# Mutating a nanobody against a bacterial NYN domain-containing protein

Target, an NYN domain-containing protein: MKRFAFIDVQNTETTTLKVLKFALDHEKLFSYLKDKWECEKIFFYPGIQHGDDTRGELFTKLSELSAIVRPKYFFTYKNEDKIAITNCPKCNTEITQRIEMGYSWKCNCDVELAADVLDHADKNTEIFLFSGDGDFEFLIQKVIAKGCKVSIVSSAKRVPKGPRYSTSRLSTKLRKLTQASGSPVKFIEIDNLKFQIKKEAN

Starting nanobody, numbered sequentially along the chain: DVQLVESGGGLVQPGGSLRLSCAASESLSEIKFVAWYRQGPGEQRELVAVITRKGNTLYADSVKGRFTISRDNAKNMVYLLMSNLRPEDTAVYYCNRDALTPWGQGTQVTVSS

Computed backbone of the complex, before any changes:
């Protein structure tokens, strides 16, 4: 059984940091996937803001360790059109829902990831997909039709979004794929890997 | 340095067919994938179809069953055969090889009676 891991870096970072409240150590994740899951190839799809040398060096080091890194570099600029001075707009990553102080960035990592998955999927292959994004439903259906097994690595933890409303990082579309008896699609809760892949506090 | 140039757009009636072409300036066999995108009036650019180096394909829900992406490595061409066209398929169509490659001029497809 050949095993390949495909890591949507931003999606996974959001899940671990924002929802599960731990900082992901990408080197520990790589070592864990290589040594414990015996992944033959491990792909990382990071967006890297232009000028972020620390993030660039991290993924360069991962590539030297034999990870396959597909970076996309982007620019971020601050939207000066509106005055909405709050504490929120200090981050230089994604600024969502803030039209007055917007950062404009785009990383089209999904298409490159999908292409790599399609070309590595084969019978007797297991794919580990690190994303809960429902836009991957068609990709997963395509690869299981080729006889591939897929493990979706994300979090099903419910997070309140309103008075009687909650969501999870694992989309409803992907969850449904895992629920059929005998399904070639499995779900792995990434929180269960926390102590193997988190950054140490010191 | 691979350049991709779109062509084959035009005016077509609903239910009609049209074939778009994407010409590569260098060997297509060295390109991991080619994707078609489209952008309608006032809309964001959206993915339409992907073909990989190994010939695997992926389609957007809105075009599945109506559009066929194909490649001819000998001619360095990627094609998008569009069948059973609808007014909502009206857009500028672009081919691209990755997110870092600048967009070309595109080719206009207009579906109108």
């Amino acid at each position: 059984m050949k095993r390949f891991a495909f890591i949507d870096v931003q999606n996974t970072e959001t899940t671990t940091l924002k929802v599960l409240k731990f900082a992901l150590d990408h080197e520990k994740l790589f070592s864990y996937l290589k040594d414990k899951w015996e992944c033959e190839k491990i792909f990382f799809y990071p967006g890297i803001q232009h000028g972020d040398d620390t993030r660039g060096e991290l993924f360069t080091k991962l590539s030297e360790l034999s990870a396959i890194v597909r970076p996309k570099y982007f620019f971020t600029y601050k939207n000066e059109d509106k005055i909405a001075i709050t504490n929120c707009p200090k981050c230089n990553t994604e600024i969502t829902q803030r039209i007055e102080m917007g950062y404009s960035w785009k990383c089209n990592c999904d298409v490159e990831l999908a292409a790599d998955v399609l070309d590595h999927a084969d019978k007797n292959t297991e794919i580990f997909l690190f994303s809960g994004d429902g836009d991957f439903e068609f990709l997963i259906q395509k690869v299981i039709a080729k006889g591939c097994k897929v493990s979706i690595v994300s979090s099903a933890k419910r997070v309140p979004k309103g008075p009687r409303y909650s969501t999870s990082r694992l989309s409803t579309k992907l969850r449904k794929l895992t629920q059929a008896s005998g399904s070639p699609v499995k779900f792995i809760e990434i929180d269960n890997l926390k102590f193997q892949i988190k950054k140490e506090a010191n | 340095d691979v350049q991709l140039v779109e062509s084959g757009g035009g005016l077509v009636q609903p239910g009609g067919s049209l074939r778009l072409s994407c010409a590569a300036s260098e060997s297509l066999s060295e390109i991991k994938f080619v994707a078609w995108y489209r952008q309608g009036p006032g809309e964001q650019r959206e993915l339409v179809a992907v073909i990989t180096r190994k010939g695997n394909t992926l389609y957007a829900d809105s075009v599945k069953g109506r559009f066929t992406i194909s490649r001819d490595n000998a001619k360095n061409m990627v094609y998008l055969l569009m069948s059973n066209l609808r007014p909502e398929d009206t857009a500028v169509y672009y081919c691209n090889r990755d997110a870092l490659t600048p967009w070309g001029q595109g080719t206009q497809v207009t579906v109108s009676s």

All structures and binding outcomes here were predicted by computer rather than measured.

## Trial 1: alanine 99 to asparagine

Changing alanine 99 to asparagine in the nanobody's CDR3 was predicted to be beneficial. Ala99 had rested against the target's Lys72 and Asn108, while Asn99 kept only Lys72. The pose shifted, and the nanobody's Lys32 and Asp61 lost their packing against target Glu112 and Phe138, respectively. These losses did not explain the gain. The variant became the parent sequence.

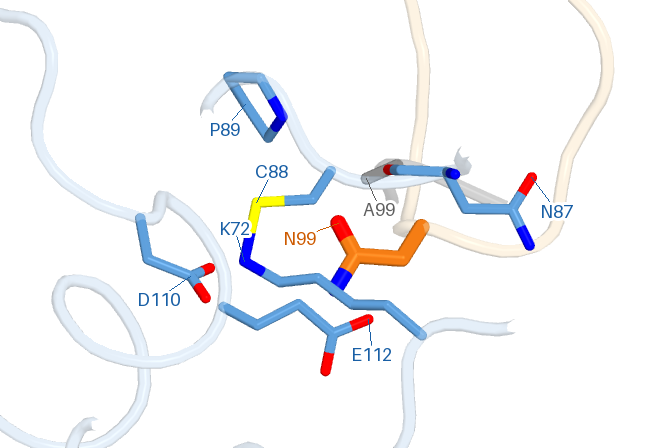
Alanine 99 to asparagine near target Lys72 and Glu112, with the old binder laid onto the new pose, the old side chain gray, the new one orange and target residues blue. In every panel, a dashed line is a polar contact in that particular model; the text follows the consensus of the predictions, so the two can differ.

## Trial 2: threonine 52 to asparagine

Threonine 52 to asparagine, in CDR2, was predicted to be strongly deleterious. Thr52 had nestled against Ala115, Leu118 and Asp119 on a target helix and hydrogen-bonded to Asp119. The variant could not be placed reliably. Asparagine can also donate hydrogen bonds, so threonine's compact, branched shape probably mattered too.

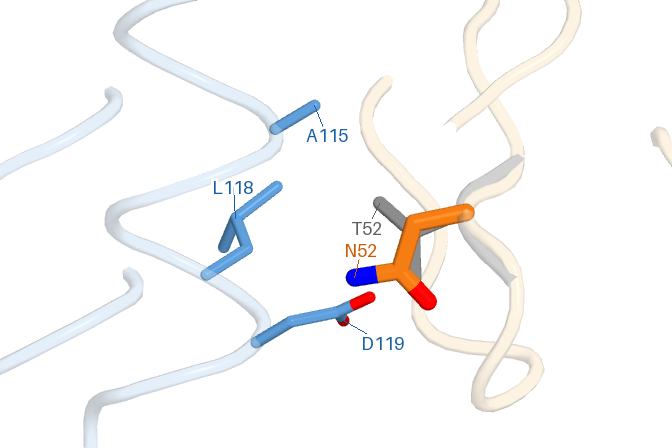
Threonine 52 to asparagine, laid onto the earlier pose beside target Ala115, Leu118 and Asp119.

## Trial 3: phenylalanine 33 to serine

Replacing CDR1's phenylalanine 33 with serine had a strongly deleterious predicted effect. The ring had covered the target's Val111, Glu112 and Ala115, and without it no credible complex emerged. A small polar side chain presumably left this largely nonpolar patch uncovered.

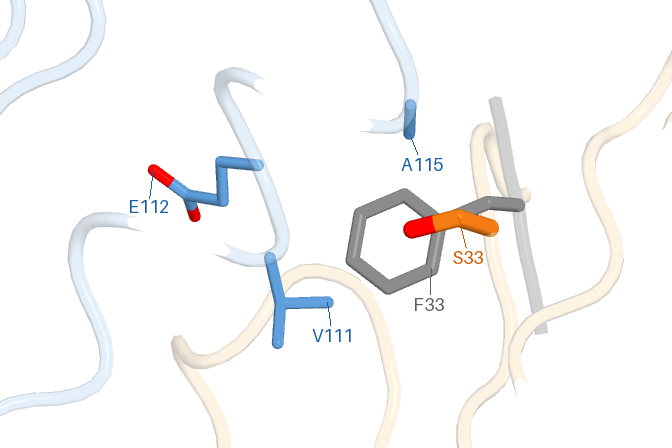
Phenylalanine 33 to serine beside target Val111, Glu112 and Ala115.

## Trial 4: leucine 58 to arginine

Leucine 58 to arginine, in CDR2, was also predicted to be highly deleterious. Leu58 had sat against the target's Leu118 and Phe138, whereas the variant's placement was uncertain. Pushing a charge between hydrophobic side chains was the likely cost.

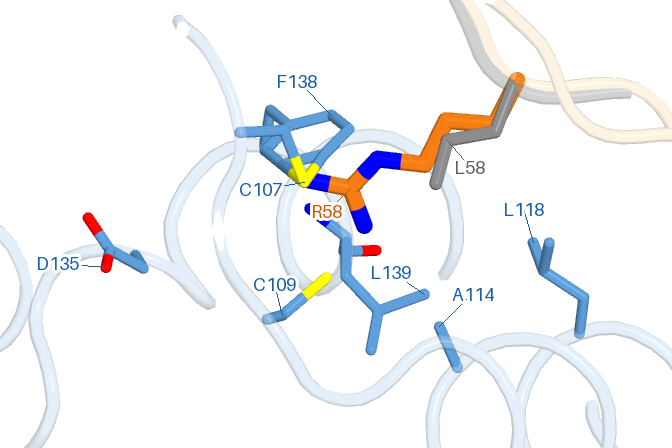
Leucine 58 to arginine, laid onto the earlier pose near target Ala114, Leu118 and Phe138.

## Trial 5: phenylalanine 33 to leucine and aspartate 98 to leucine

Together, phenylalanine 33 to leucine and aspartate 98 to leucine were predicted to be strongly deleterious. No dependable pose remained. The pair removed the ring lying over target Val111, Glu112 and Ala115, along with a CDR3 carboxylate that only grazed Glu112. This trial alone could not separate their effects.

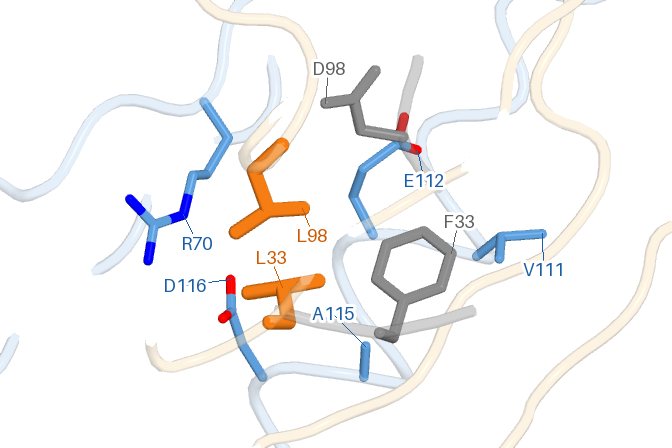
Phenylalanine 33 to leucine and aspartate 98 to leucine near target Arg70, Val111, Glu112 and Ala115.

## Trial 6: phenylalanine 33 to leucine

On its own, phenylalanine 33 to leucine was still predicted to be severely deleterious, again leaving the pose unresolved. It was therefore enough to account for the previous result. Since leucine is hydrophobic too, the target's Val111 and Ala115 seemed to need the broad, flat face of a ring.

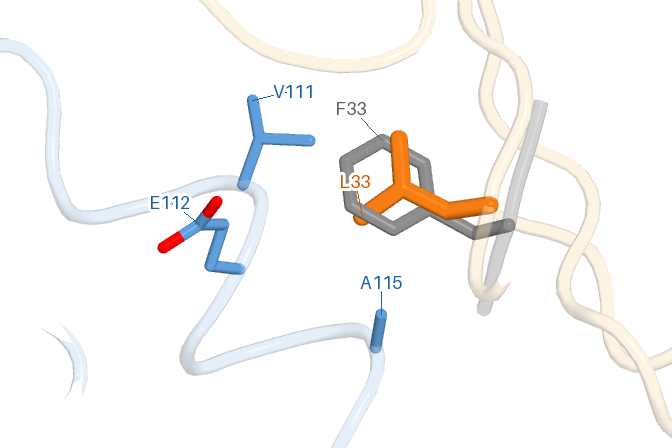
Phenylalanine 33 to leucine beside target Val111, Glu112 and Ala115.

## Trial 7: leucine 100 to glutamate

The prediction for leucine 100 to glutamate, in CDR3, was neutral. Leu100 had only brushed the target's Tyr73 and Asn87, and Glu100 found no lasting partner. The pose moved and the nanobody's Lys32 lost its salt bridge to target Asp116, with no clear net effect. Position 100 seemed peripheral, and the parent sequence kept its leucine.

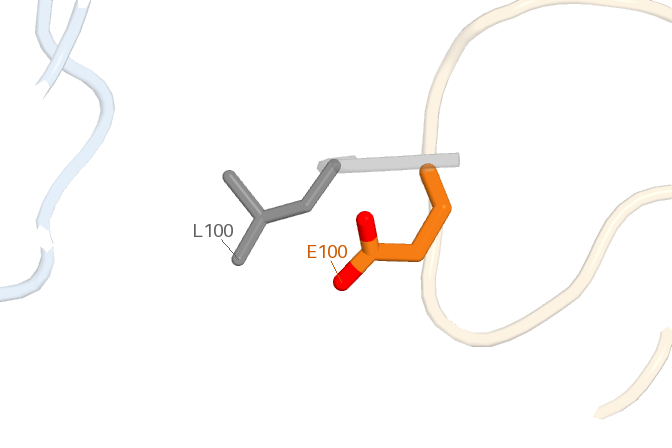
Leucine 100 to glutamate, with the old binder laid onto the new pose and no target residue close enough to draw.

## Trial 8: valine 50 to alanine and leucine 58 to phenylalanine

Combining valine 50 to alanine with leucine 58 to phenylalanine was predicted to be strongly deleterious. In CDR2, Val50 had touched the target's Val111, and Leu58 its Leu118 and Phe138. The variant had no trustworthy pose. Shrinking one side chain while enlarging the other may have spoiled the hydrophobic fit, but neither could be singled out here.

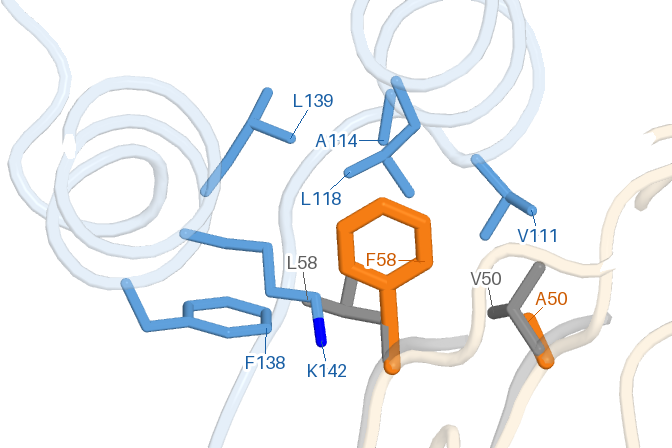
Valine 50 to alanine and leucine 58 to phenylalanine, laid onto the earlier pose near target Val111, Leu118 and Phe138.

## Trial 9: threonine 52 to lysine

A strongly deleterious effect was predicted for threonine 52 to lysine. Although lysine could in principle pair with the target's Asp119, no convincing complex formed. Its long chain probably could not fit where threonine had lain against target Ala115 and Leu118.

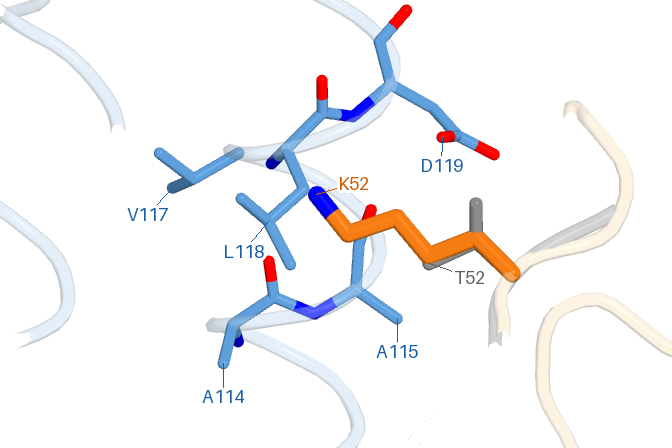
Threonine 52 to lysine, laid onto the earlier pose beside target Ala115, Leu118 and Asp119.

## Trial 10: lysine 32 to glutamate and asparagine 56 to methionine

Lysine 32 to glutamate with asparagine 56 to methionine was predicted to be highly deleterious. Lys32, in CDR1, had formed salt bridges with the target's Glu112 and Asp116, despite the nearby positive charge of Arg70. Asn56, in CDR2, had hydrogen-bonded to target Asp119, Lys146 and the backbone of Leu118. The variant could not be positioned with confidence. Glutamate would face like charges and methionine could not replace those hydrogen bonds, so either might have been responsible.

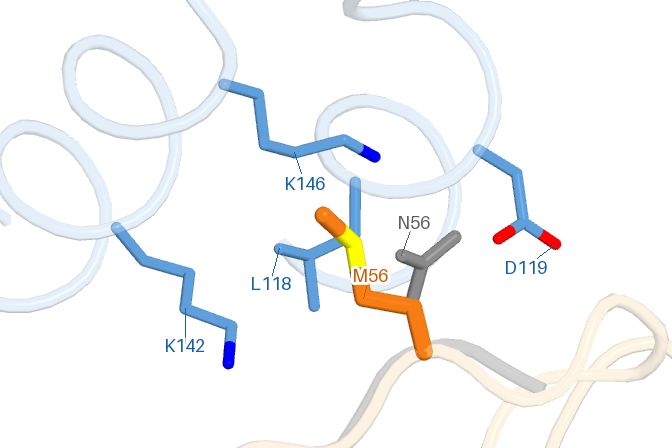
Asparagine 56 to methionine, laid onto the earlier pose near target Leu118, Asp119 and Lys146.

## Trial 11: tyrosine 59 to methionine

Tyrosine 59 to methionine, in CDR2, was predicted to be neutral. Both side chains made only glancing contact with the target's Phe138, which suggested that little depended on this position, although the pose shifted. The mutation was not kept.

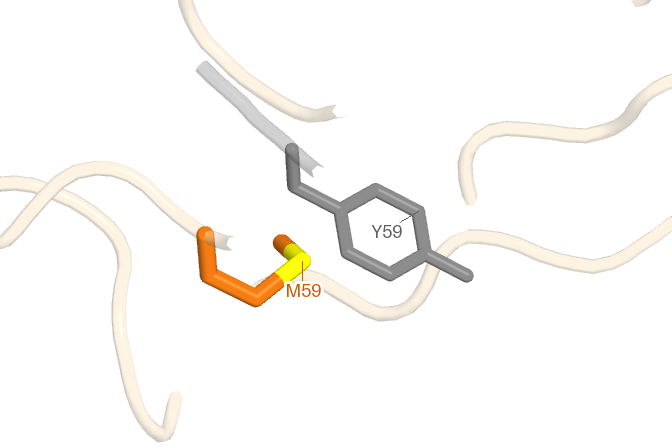
Tyrosine 59 to methionine, with no target residue close enough to draw.

## Trial 12: lysine 32 to arginine

Lysine 32 to arginine was predicted to be strongly beneficial. Arg32 kept the salt bridge to target Asp116, gave up lysine's bonds to Glu112, and lay against Arg70. Flat guanidinium groups can stack despite their like charges, which may explain why arginine suited this spot.

As the pose shifted, the nanobody's Asn99 traded its contact with target Lys72 for a hydrogen bond to Glu112, and Thr52 lost its packing with target Leu118. This variant became the parent sequence.

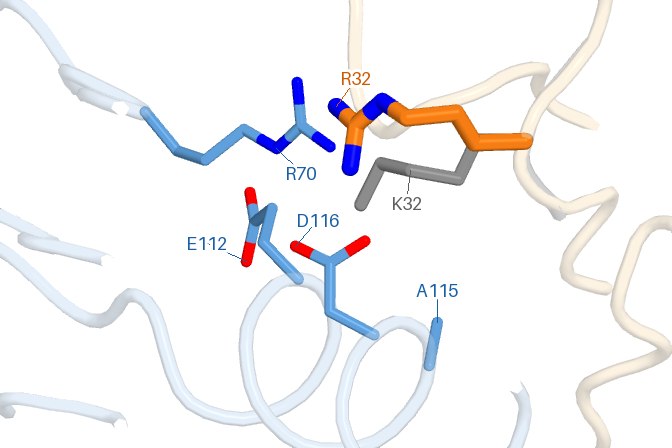
Lysine 32 to arginine among target Arg70, Glu112 and Asp116.

## Trial 13: threonine 52 to arginine

Threonine 52 to arginine was predicted to be severely deleterious. Threonine's close fit against target Ala115 and hydrogen bond to Asp119 gave way to an undetermined pose. Like asparagine and lysine, arginine is larger than threonine, consistent with a tight space at this position.

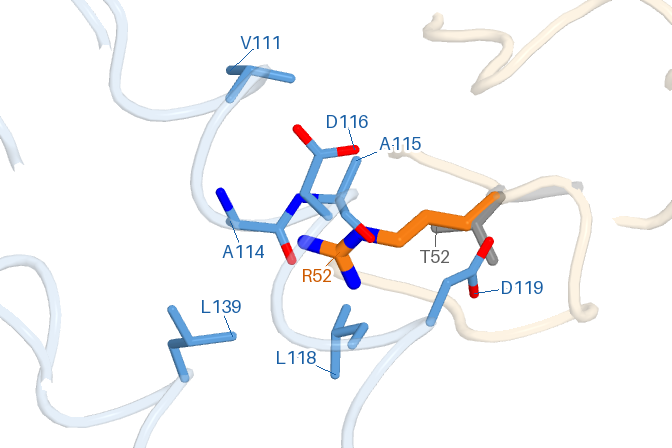
Threonine 52 to arginine, laid onto the earlier pose beside target Ala115, Leu118 and Asp119.

## Trial 14: isoleucine 31 to phenylalanine and leucine 100 to lysine

Isoleucine 31 to phenylalanine with leucine 100 to lysine was predicted to be beneficial. Neither residue at CDR1 position 31 held a stable contact with the target. Leu100 had none by now either, and Lys100 only skimmed Cys91 in a target loop. Elsewhere, the nanobody's framework Lys64 came to rest on target Phe138. These modest changes did not clearly explain the gain or credit either mutation, and both entered the parent sequence.

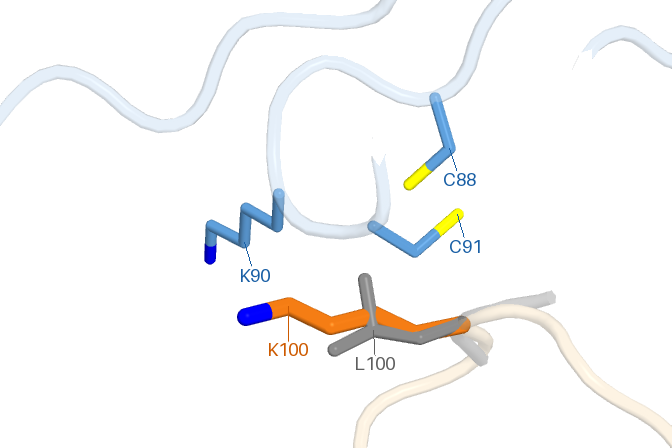
Leucine 100 to lysine near target Cys88, Lys90 and Cys91, with the old binder laid onto the new pose.

## Trial 15: arginine 53 to glycine

For arginine 53 to glycine, in CDR2, the predicted effect was deleterious. Arg53 had hydrogen-bonded through its backbone to the target's Asp119, which Gly53 hardly reached. Glycine's flexibility may have loosened the loop that presented this bond, so Arg53 stayed.

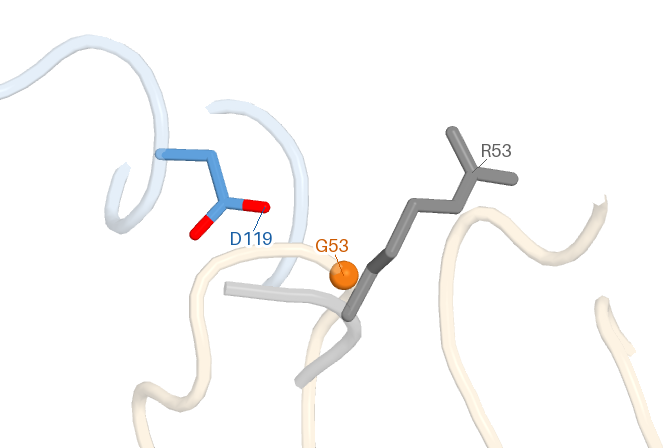
Arginine 53 to glycine beside target Asp119.

## Trial 16: leucine 58 to phenylalanine

Leucine 58 to phenylalanine alone was predicted to be neutral and was not kept. The ring retained leucine's contacts with target Leu118 and Phe138 and added Ala114 and Lys142, but wider contact brought no predicted gain. This tolerance pointed to valine 50 to alanine as the likelier problem in trial 8, although the parent sequence had since changed.

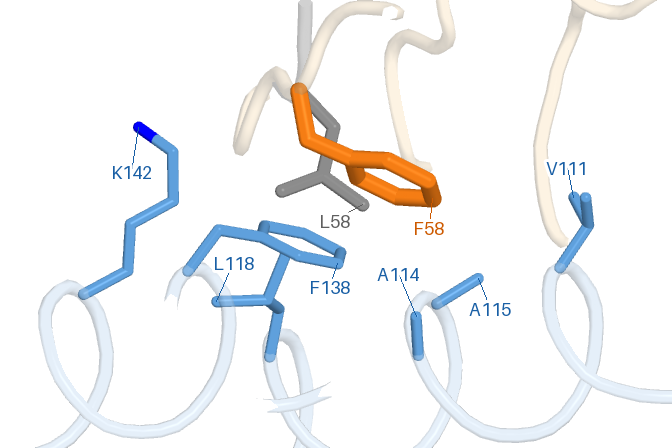
Leucine 58 to phenylalanine among target Ala114, Leu118, Phe138 and Lys142.

## Trial 17: asparagine 99 to histidine

Asparagine 99 to histidine was predicted to be deleterious. Asn99 by then made only light contact with the target's Lys72, Val111 and Glu112. His99 formed a backbone hydrogen bond to Glu112 in a shifted pose, so the contacts did not explain the decline. Asn99 remained.

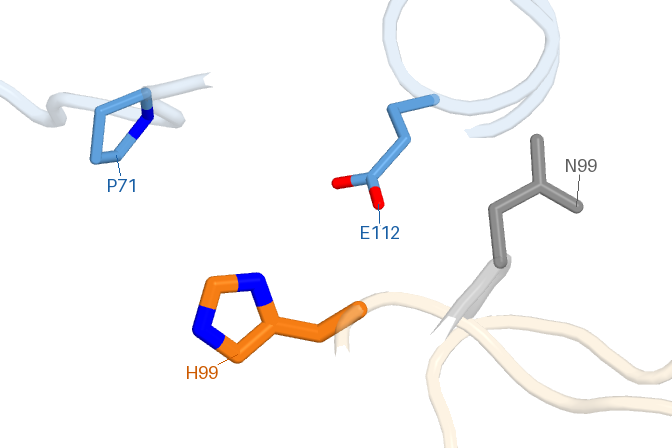
Asparagine 99 to histidine near target Pro71 and Glu112, with the old binder laid onto the new pose.

## The final design

The best design came from trial 14 and carried Phe31, Arg32, Asn99 and Lys100. It was predicted to bind far better than the starting nanobody, with a confidently modelled interface.

Final sequence: DVQLVESGGGLVQPGGSLRLSCAASESLSEFRFVAWYRQGPGEQRELVAVITRKGNTLYADSVKGRFTISRDNAKNMVYLLMSNLRPEDTAVYYCNRDNKTPWGQGTQVTVSS

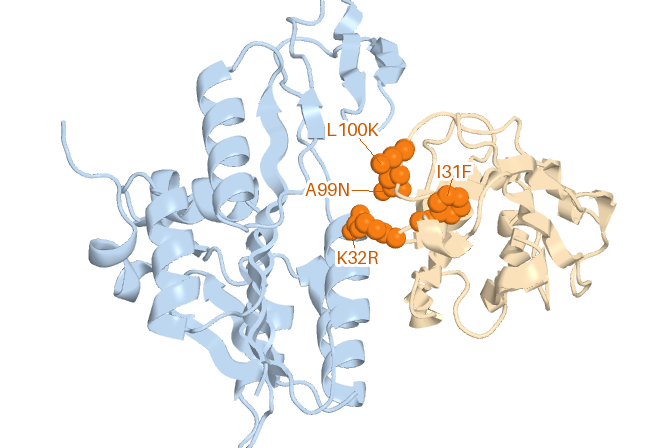
The final complex, with the target pale blue, the binder pale orange and side chains that differ from the start as orange spheres.

## What this target wants from a binder

The predictions favored a binder whose CDR1 and CDR2 gripped the target's helical surface from Val111 to Asp119. In CDR1, they favored arginine at 32, between target Asp116 and Arg70, and phenylalanine at 33 over Val111, Glu112 and Ala115.

In CDR2, they favored compact threonine at 52 and a loop whose Thr52, Arg53, Lys54 and Asn56 all hydrogen-bonded to target Asp119. Position 58 suited a hydrophobic side chain, leucine or phenylalanine, against target Leu118 and Phe138, and Val50 was probably worth keeping. CDR3 made little direct contact, though asparagine was preferred at 99.

The predictions argued against losing the ring at 33, enlarging 52, placing glycine at 53 or arginine at 58, and combining an acid at 32 with the loss of Asn56.